User: Which surface does this minibinder cover on its target, a peptidase from Pseudomonadota?

Target sequence: MIKSFAHKGLQAFFERGTKAGIRPDHAAKLGRLLARLDVATCDRDMNVPGWGLHPLTGDLKDHWAVSVNGNWRMTFTFEGTDAVLVDYMDYH

Starting binder, 65 residues: MKNVEEKLKPFTKEQQETFLKLLRLALEDIKKDPEAFEEYKEIMKLRGGEPMAKLFEKVIKEELQ

Structure prediction before any mutation:
């Protein structure tokens, strides 16, 4: 299950459906990514064709990223079976 | 939504909360992309089994008519 967010706008979208803190044209894809992540129990459960699951490095070691649209990513890590520190960013 | 909450009573509280959150996300996505329906139905099945997936299917069909 998703237990925490690093991105307040994404959290508001997931919990209440408010789009003010995200790009509206990303809402459908973010919904699919969040819905899958909420039932995922490990990073490999996010290995869906076309989502570009890959590990991050450095200060984000053990974090993973999936594609939202263009250069935008949703990132997360797992504590046990729970997804935590879910974030959403324009990645260059 | 009152009828949905009544039908959710056999599920755990955690499953009920997940259903309502994902239903909201799914309605917006499926209106734009009907093929998303099967992805969300599978997610519901993973979370609450075939009974939750069947409830989800019923609710989506009612909301999109």
């Amino acid at each position: 299950m998703i237990k925490s967010f690093a991105h307040k706008g994404l959290q508001a979208f997931f919990e209440r459906g408010t789009k003010a803190g995200i790009r509206p044209d990303h809402a459908a894809k973010l919904g699919r990514l969040l819905a899958r992540l909420d039932v995922a129990t490990c990073d490999r459960d996010m290995n869906v064709p076309g989502w570009g699951l890959h590990p991050l490095t450095g200060d984000l070691k053990d974090h993973w990223a999936v594609s939202v649209n263009g250069n935008w990513r949703m990132t997360f890590t797992f504590e046990g079976t729970d997804a935590v520190l879910v974030d959403y960013m324009d990645y260059h | 939504m009152k009828n949905v909450e009544e039908k959710l009573k056999p599920f755990t509280k955690e499953q009920q909360e997940t259903f309502l959150k994902l239903l909201r996300l799914a309605l917006e996505d499926i209106k734009k992309d009907p093929e998303a329906f099967e992805e969300y139905k599978e997610i519901m099945k993973l979370r609450g089994g075939e009974p939750m997936a069947k409830l989800f299917e019923k609710v989506i069909k009612e909301e999109l008519q």

Expert: It covers a mostly helical face. The target offers nonpolar patches at Phe13, Phe14, Ala35 and Val39, among charged residues such as Lys19, Arg32, Arg36 and Asp38, and the binder lays its second and third helices across them. All structures and binding outcomes here are computed, not measured.

User: What does Arg24Phe do in the binder's second helix?

Expert: Arg24 only grazes the target from Phe13 to Gly17. The replacement is predicted to bind worse, so the start remains the running best. The variant cannot be placed reliably on the target, which leaves the cause unclear.

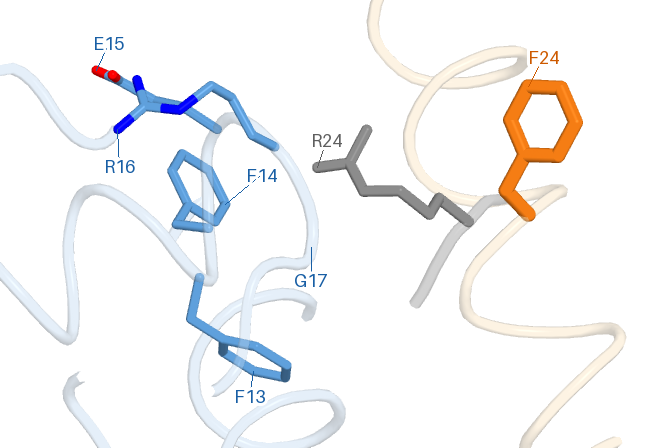
Arg24Phe beside target Phe13 to Gly17, with the old side chain gray, the new one orange and target residues blue. Here and below, any dashes link polar atoms that lie close in one sampled model; the discussion ignores those that don't recur across predictions.

User: And Ile43Val, in the third helix?

Expert: Ile43 rests against the target's Ala35, Arg36 and Val39. Predicted binding is weaker with valine, and isoleucine stays. No dependable bound arrangement emerges, but valine is a carbon smaller and may fill this patch less well.

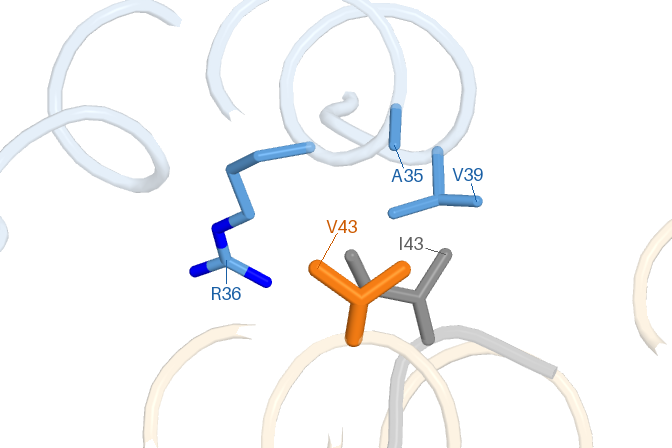
Ile43Val with target Ala35, Arg36 and Val39.

User: What about Ile43Asp?

Expert: This alters the same contact with target Ala35, Arg36 and Val39. It comes out far behind in the prediction and is dropped. Its placement is uncertain too, though burying a short, charged group against nonpolar surface probably costs more than any attraction to Arg36 repays.

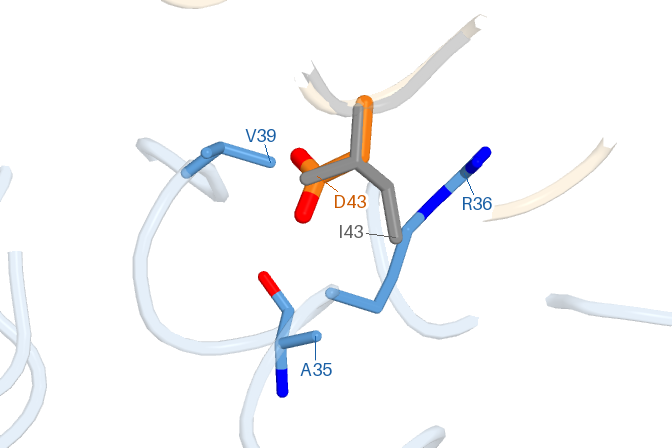
Ile43Asp laid onto the earlier design's pose, near target Ala35, Arg36 and Val39.

User: How does Glu28Asp fare?

Expert: Glu28, in the second helix, forms a salt bridge with target Lys19. Predicted binding is about the same, so glutamate remains. Aspartate preserves the bridge, suggesting that reach matters little here.

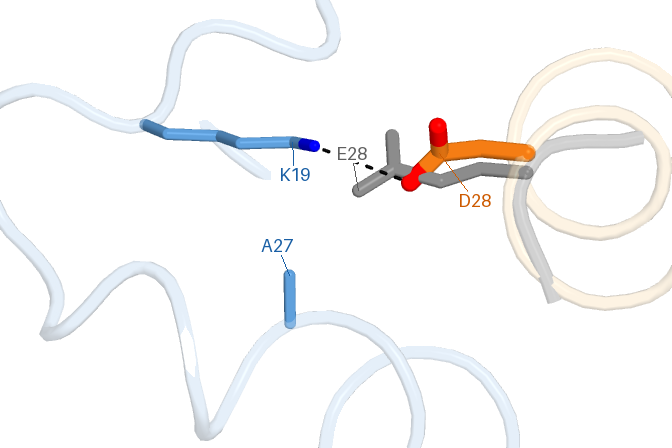
Glu28Asp with target Lys19 and Ala27.

User: What happens with Glu39Lys?

Expert: The binder's Glu39, in the third helix, just brushes target Trp51. Lysine makes a much poorer predicted binder and is not kept. There is no trustworthy bound structure, but repulsion from the target's nearby Arg32 and Arg36 is plausible.

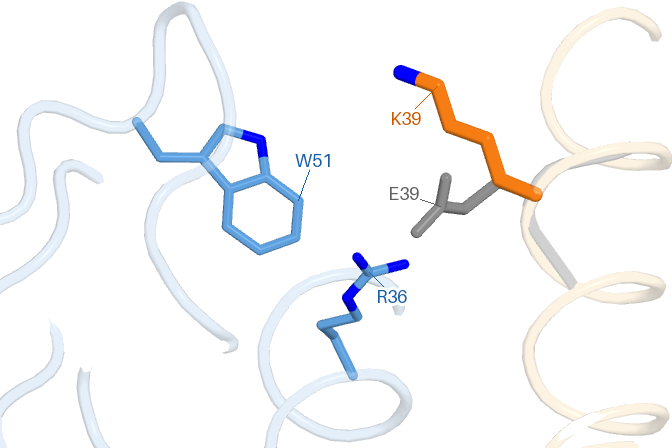
Glu39Lys superimposed on the earlier design's pose, near target Arg36 and Trp51.

User: And Lys21Arg?

Expert: Lys21, in the second helix, lies against target Phe14. The prediction hardly moves, and lysine stays. Arginine holds the Phe14 contact and adds a salt bridge to target Asp38, whose benefit may be offset by stripping water from the charges.

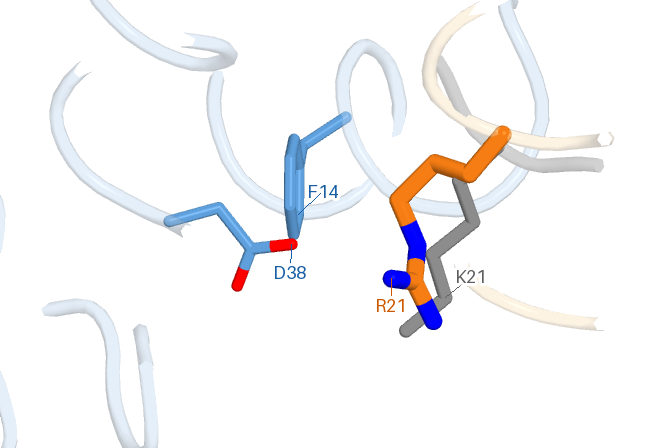
Lys21Arg with target Phe14 and Asp38.

User: What does Glu39Met give?

Expert: The starting point is again Glu39 and its faint contact with target Trp51. Methionine is predicted to boost binding greatly, and this becomes the running best. Met39 settles against target Arg32. Elsewhere, binder Arg47 gains a hydrogen bond to the backbone of target Asp38, while binder Asp29 loses contact with target Ala28. A flexible nonpolar chain probably suits the hydrocarbon stretch of Arg32 better than either glutamate or lysine does.

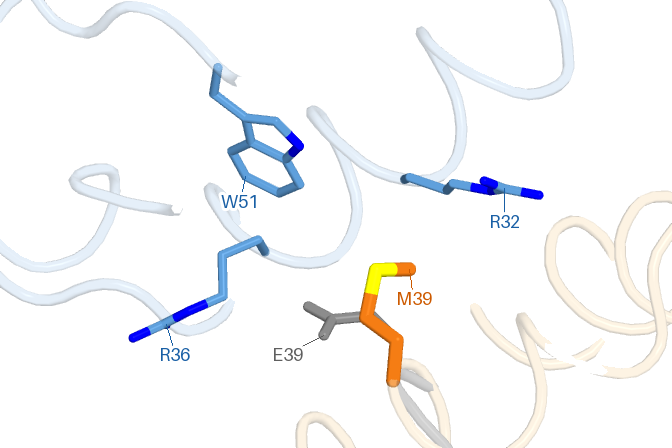
Glu39Met with target Arg32, Arg36 and Trp51.

User: With Met39 in place, what about Thr18Ser?

Expert: Thr18, in the second helix, makes only glancing contact with target Met1, Asp38 and Val39. Serine comes out ahead in the prediction and is carried forward. It forms a hydrogen bond to Asp38, perhaps because losing threonine's methyl group lets the hydroxyl turn toward the carboxylate.

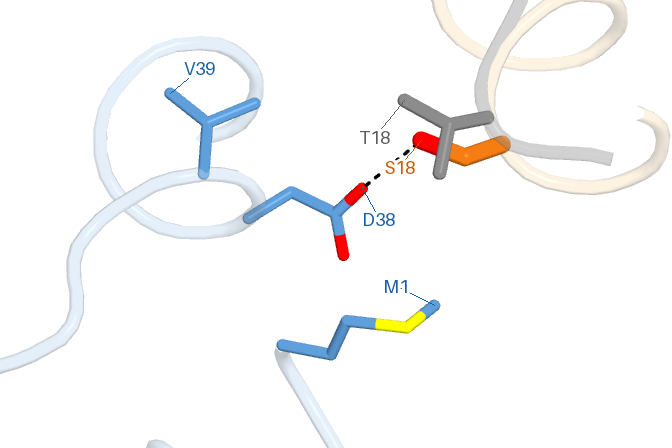
Thr18Ser with target Met1, Asp38 and Val39.

User: How about Arg47Gly?

Expert: Arg47, in the third helix, touches target Met1 and Val39, and engages Asp38 through a salt bridge and a backbone hydrogen bond. Predicted binding is essentially unchanged, so this round leaves the running best as it is. Glycine only skims Val39.

Binder Leu46 gains contact with target Arg36 and Asp45, which may compensate. Meanwhile, binder Lys32 nears the like-charged target Lys19, binder Arg24 leaves target Gly17, and binder Tyr40 loses its hydrogen bond to the backbone of target Arg32.

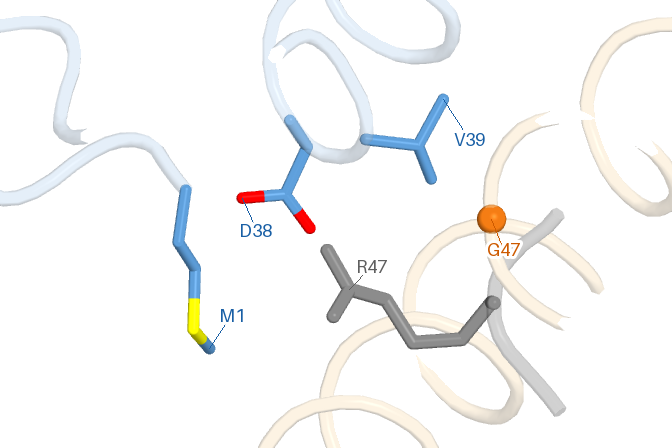
Arg47Gly with target Met1, Asp38 and Val39.

User: What comes of Leu22Ile/Leu25Ile/Arg47Gly?

Expert: In the second helix, Leu22 sits on target Ala35, and Leu25 on target Phe13, Phe14 and Gly31. Arg47 meets target Met1, Asp38 and Val39. The combination is predicted to bind better, and all three replacements enter the running best.

Ile22 keeps Ala35, Ile25 keeps Phe14 and Gly31 but not Phe13, and the shifts seen with Gly47 recur. Since Arg47Gly alone is neutral, the isoleucines probably contribute, perhaps through a snugger fit, but their effects cannot be separated.

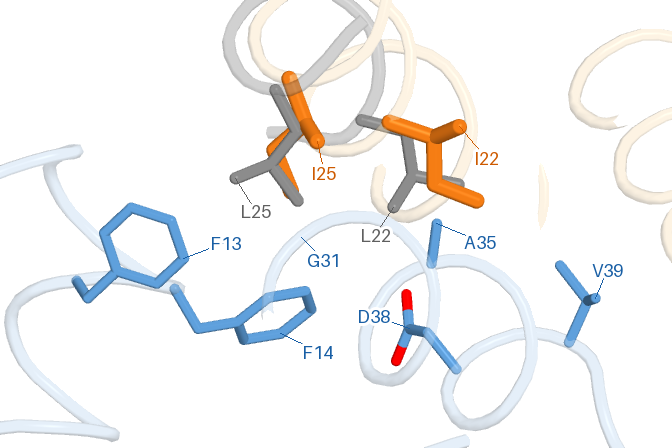
Leu22Ile and Leu25Ile with target Phe13, Phe14, Gly31, Ala35, Asp38 and Val39.

User: And Glu14Arg/Arg24Phe/Tyr40Leu?

Expert: Glu14, in the second helix, touches target Met1 and pairs with Lys3. Arg24 now donates a hydrogen bond to the backbone of target Phe14, and Tyr40 covers target Arg32 and Ala35. The set is predicted to diminish binding and is discarded.

Arg14 retains Met1 and bridges to target Asp82, but sits near the positive Lys3. Phe24 has no lasting contact and Leu40 scarcely reaches Ala35, although binder Met39 gains target Trp51. The lost contacts may outweigh the gains, but no single replacement can be blamed.

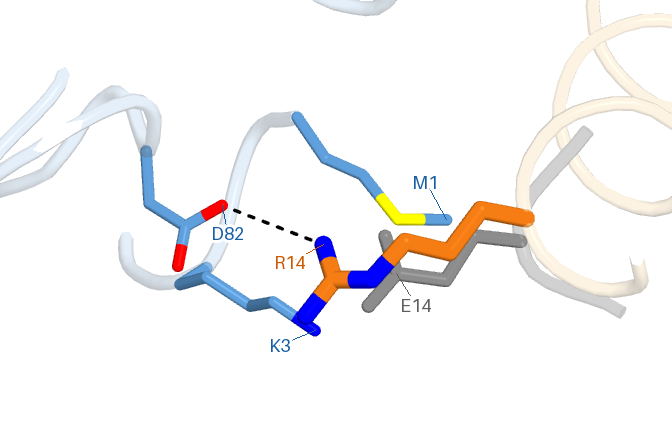
Glu14Arg with target Met1, Lys3 and Asp82.

User: What about Ser18His/Arg24Glu/Leu46Tyr?

Expert: Ser18 and Arg24 form hydrogen bonds to the target's Asp38 and Phe14 backbone respectively, while Leu46, in the third helix, leans on target Arg36, Val39 and Asp45. Predicted binding is far weaker, and none is kept.

His18 still bonds to Asp38 and also presses on target Ala35 and Val39. Glu24 merely grazes target Arg16. Tyr46 keeps Arg36 and Val39 and hydrogen-bonds to Asp45, and binder Asp29 regains target Ala28. Crowding by the rings or the lost backbone bond could be responsible, but this round cannot distinguish them.

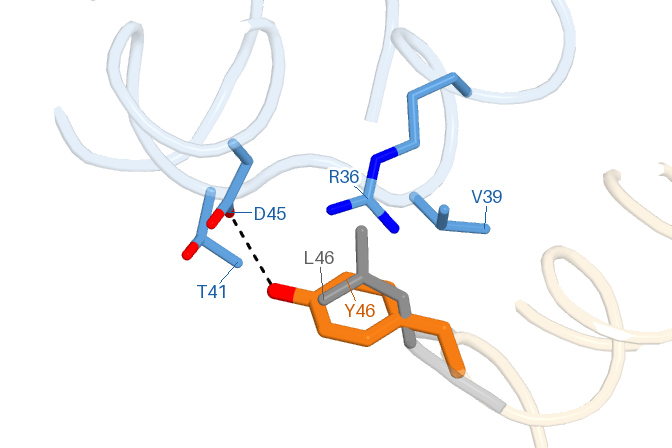
Leu46Tyr with target Arg36, Val39, Thr41 and Asp45.

User: What does Glu17Gln do?

Expert: Glu17, in the second helix, lies just within reach of target Met1. The two designs are about level in the prediction, so glutamate stays. Glutamine makes fuller contact with Met1, which apparently adds little.

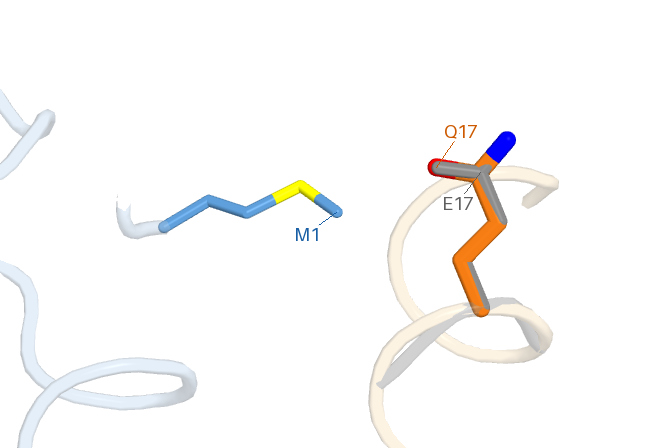
Glu17Gln with target Met1.

User: And Lys7Arg?

Expert: Lys7, in the first helix, has no persistent contact with the target. Predicted binding is much the same, and lysine remains. Arginine finds no partner either, presumably because the position lies outside the interface.

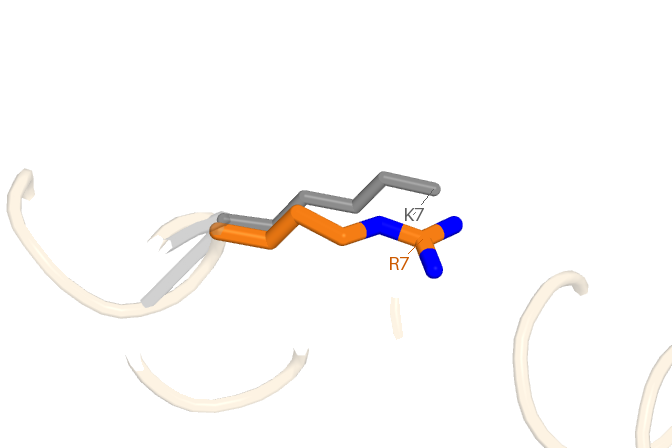
Lys7Arg, with no target residue close enough to be drawn.

User: How does Glu28Lys turn out?

Expert: Glu28 still pairs with target Lys19. Reversing the charge makes no appreciable difference to predicted binding, and the running best stands. Lys28 now puts a positive charge near Lys19. With aspartate also tolerated, this salt bridge seems to contribute little, perhaps because water screens it.

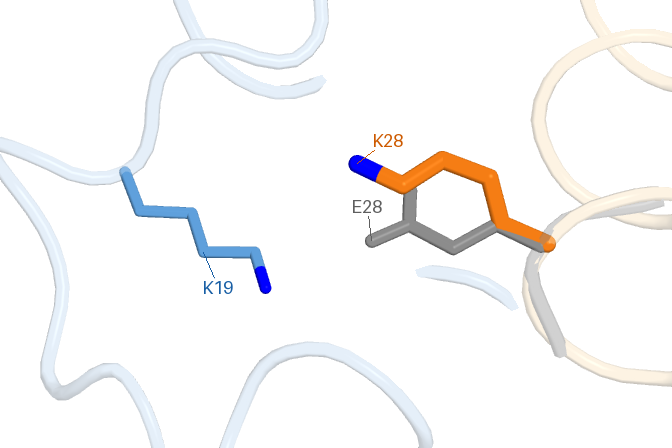
Glu28Lys with target Lys19.

User: What about Ser18Arg?

Expert: Ser18 has its hydrogen bond to target Asp38. Arginine comes out behind in the prediction, so serine stays. Arg18 forms a salt bridge with Asp38 and lies against it and target Val39, while binder Leu46 loses target Asp45. Given that serine also outranks threonine, the site probably has little room for bulk, even with a complementary charge.

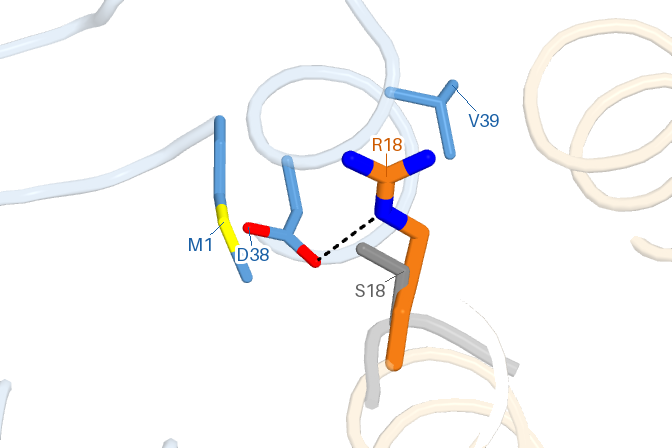
Ser18Arg with target Met1, Asp38 and Val39.

User: What does Lys21Arg do on the present running best?

Expert: Lys21 now pairs with target Glu15 as well as resting on Phe14. Again predicted binding holds steady, and lysine is retained. Arginine keeps Phe14 and bridges to target Asp38 instead, apparently an even trade.

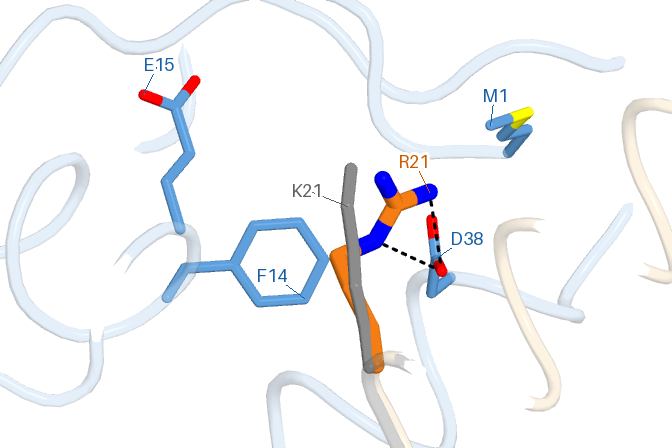
Lys21Arg with target Met1, Phe14, Glu15 and Asp38.

User: And Glu17Leu/Lys21Tyr/Met39Glu?

Expert: Glu17 brushes target Met1, Lys21 meets target Phe14 and Glu15, and Met39 lies along target Arg32. The result is a poorer predicted binder and is set aside.

Leu17 contacts Met1, and Tyr21 touches Phe14 and Glu15 without the salt bridge. Glu39 stays against Arg32 and forms a salt bridge with it, while binder Leu46 loses target Asp45. The earlier Glu39Met round makes the loss of methionine a likely cause, though it is not isolated here.

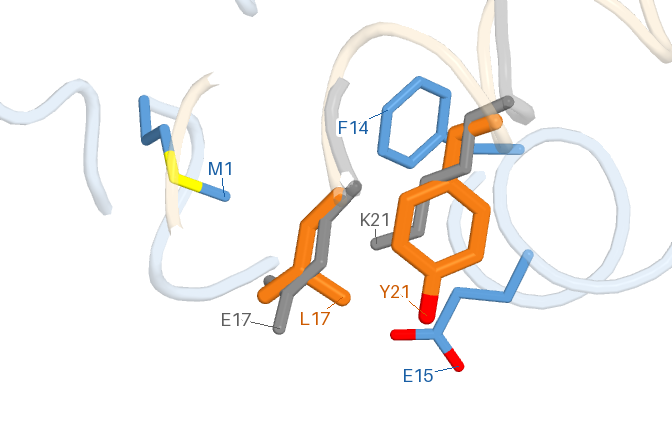
Lys21Tyr and Glu17Leu with target Met1, Phe14 and Glu15.

User: Which design is best overall, and what does this target want from a binder?

Expert: The best carries Thr18Ser/Leu22Ile/Leu25Ile/Glu39Met/Arg47Gly. It is predicted to bind far better than the start, with a confidently modelled interface.

Final sequence: MKNVEEKLKPFTKEQQESFLKILRIALEDIKKDPEAFEMYKEIMKLGGGEPMAKLFEKVIKEELQ

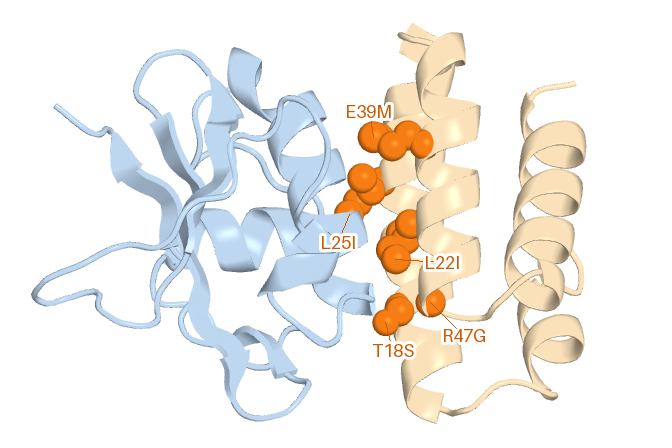
The whole final complex, with the target pale blue, the binder pale orange and side chains that differ from the start as orange spheres.

The predictions favor nonpolar side chains along the target helix from Gly31 to Val39. The clearest preferences are methionine at binder position 39, against target Arg32, and isoleucine at 43, over target Ala35 and Arg36. Isoleucines at 22 and 25, favored as a set with Gly47, cover target Ala35, Phe14 and Gly31. Binder Tyr40 and Leu46 complete this surface, though neither is varied alone.

Among polar contacts, the predictions favor a small hydrogen-bonding serine at binder position 18, facing target Asp38, and arginine at 24, by the backbone of target Phe14. Binder positions 7, 17, 21, 28 and 47 tolerate the single replacements tried.

They disfavor charge at binder position 39, especially lysine, a smaller or acidic residue at 43, bulk at 18 and phenylalanine at 24. An added salt bridge is not enough to strengthen predicted binding on this surface, where the fit of a side chain appears to count for more.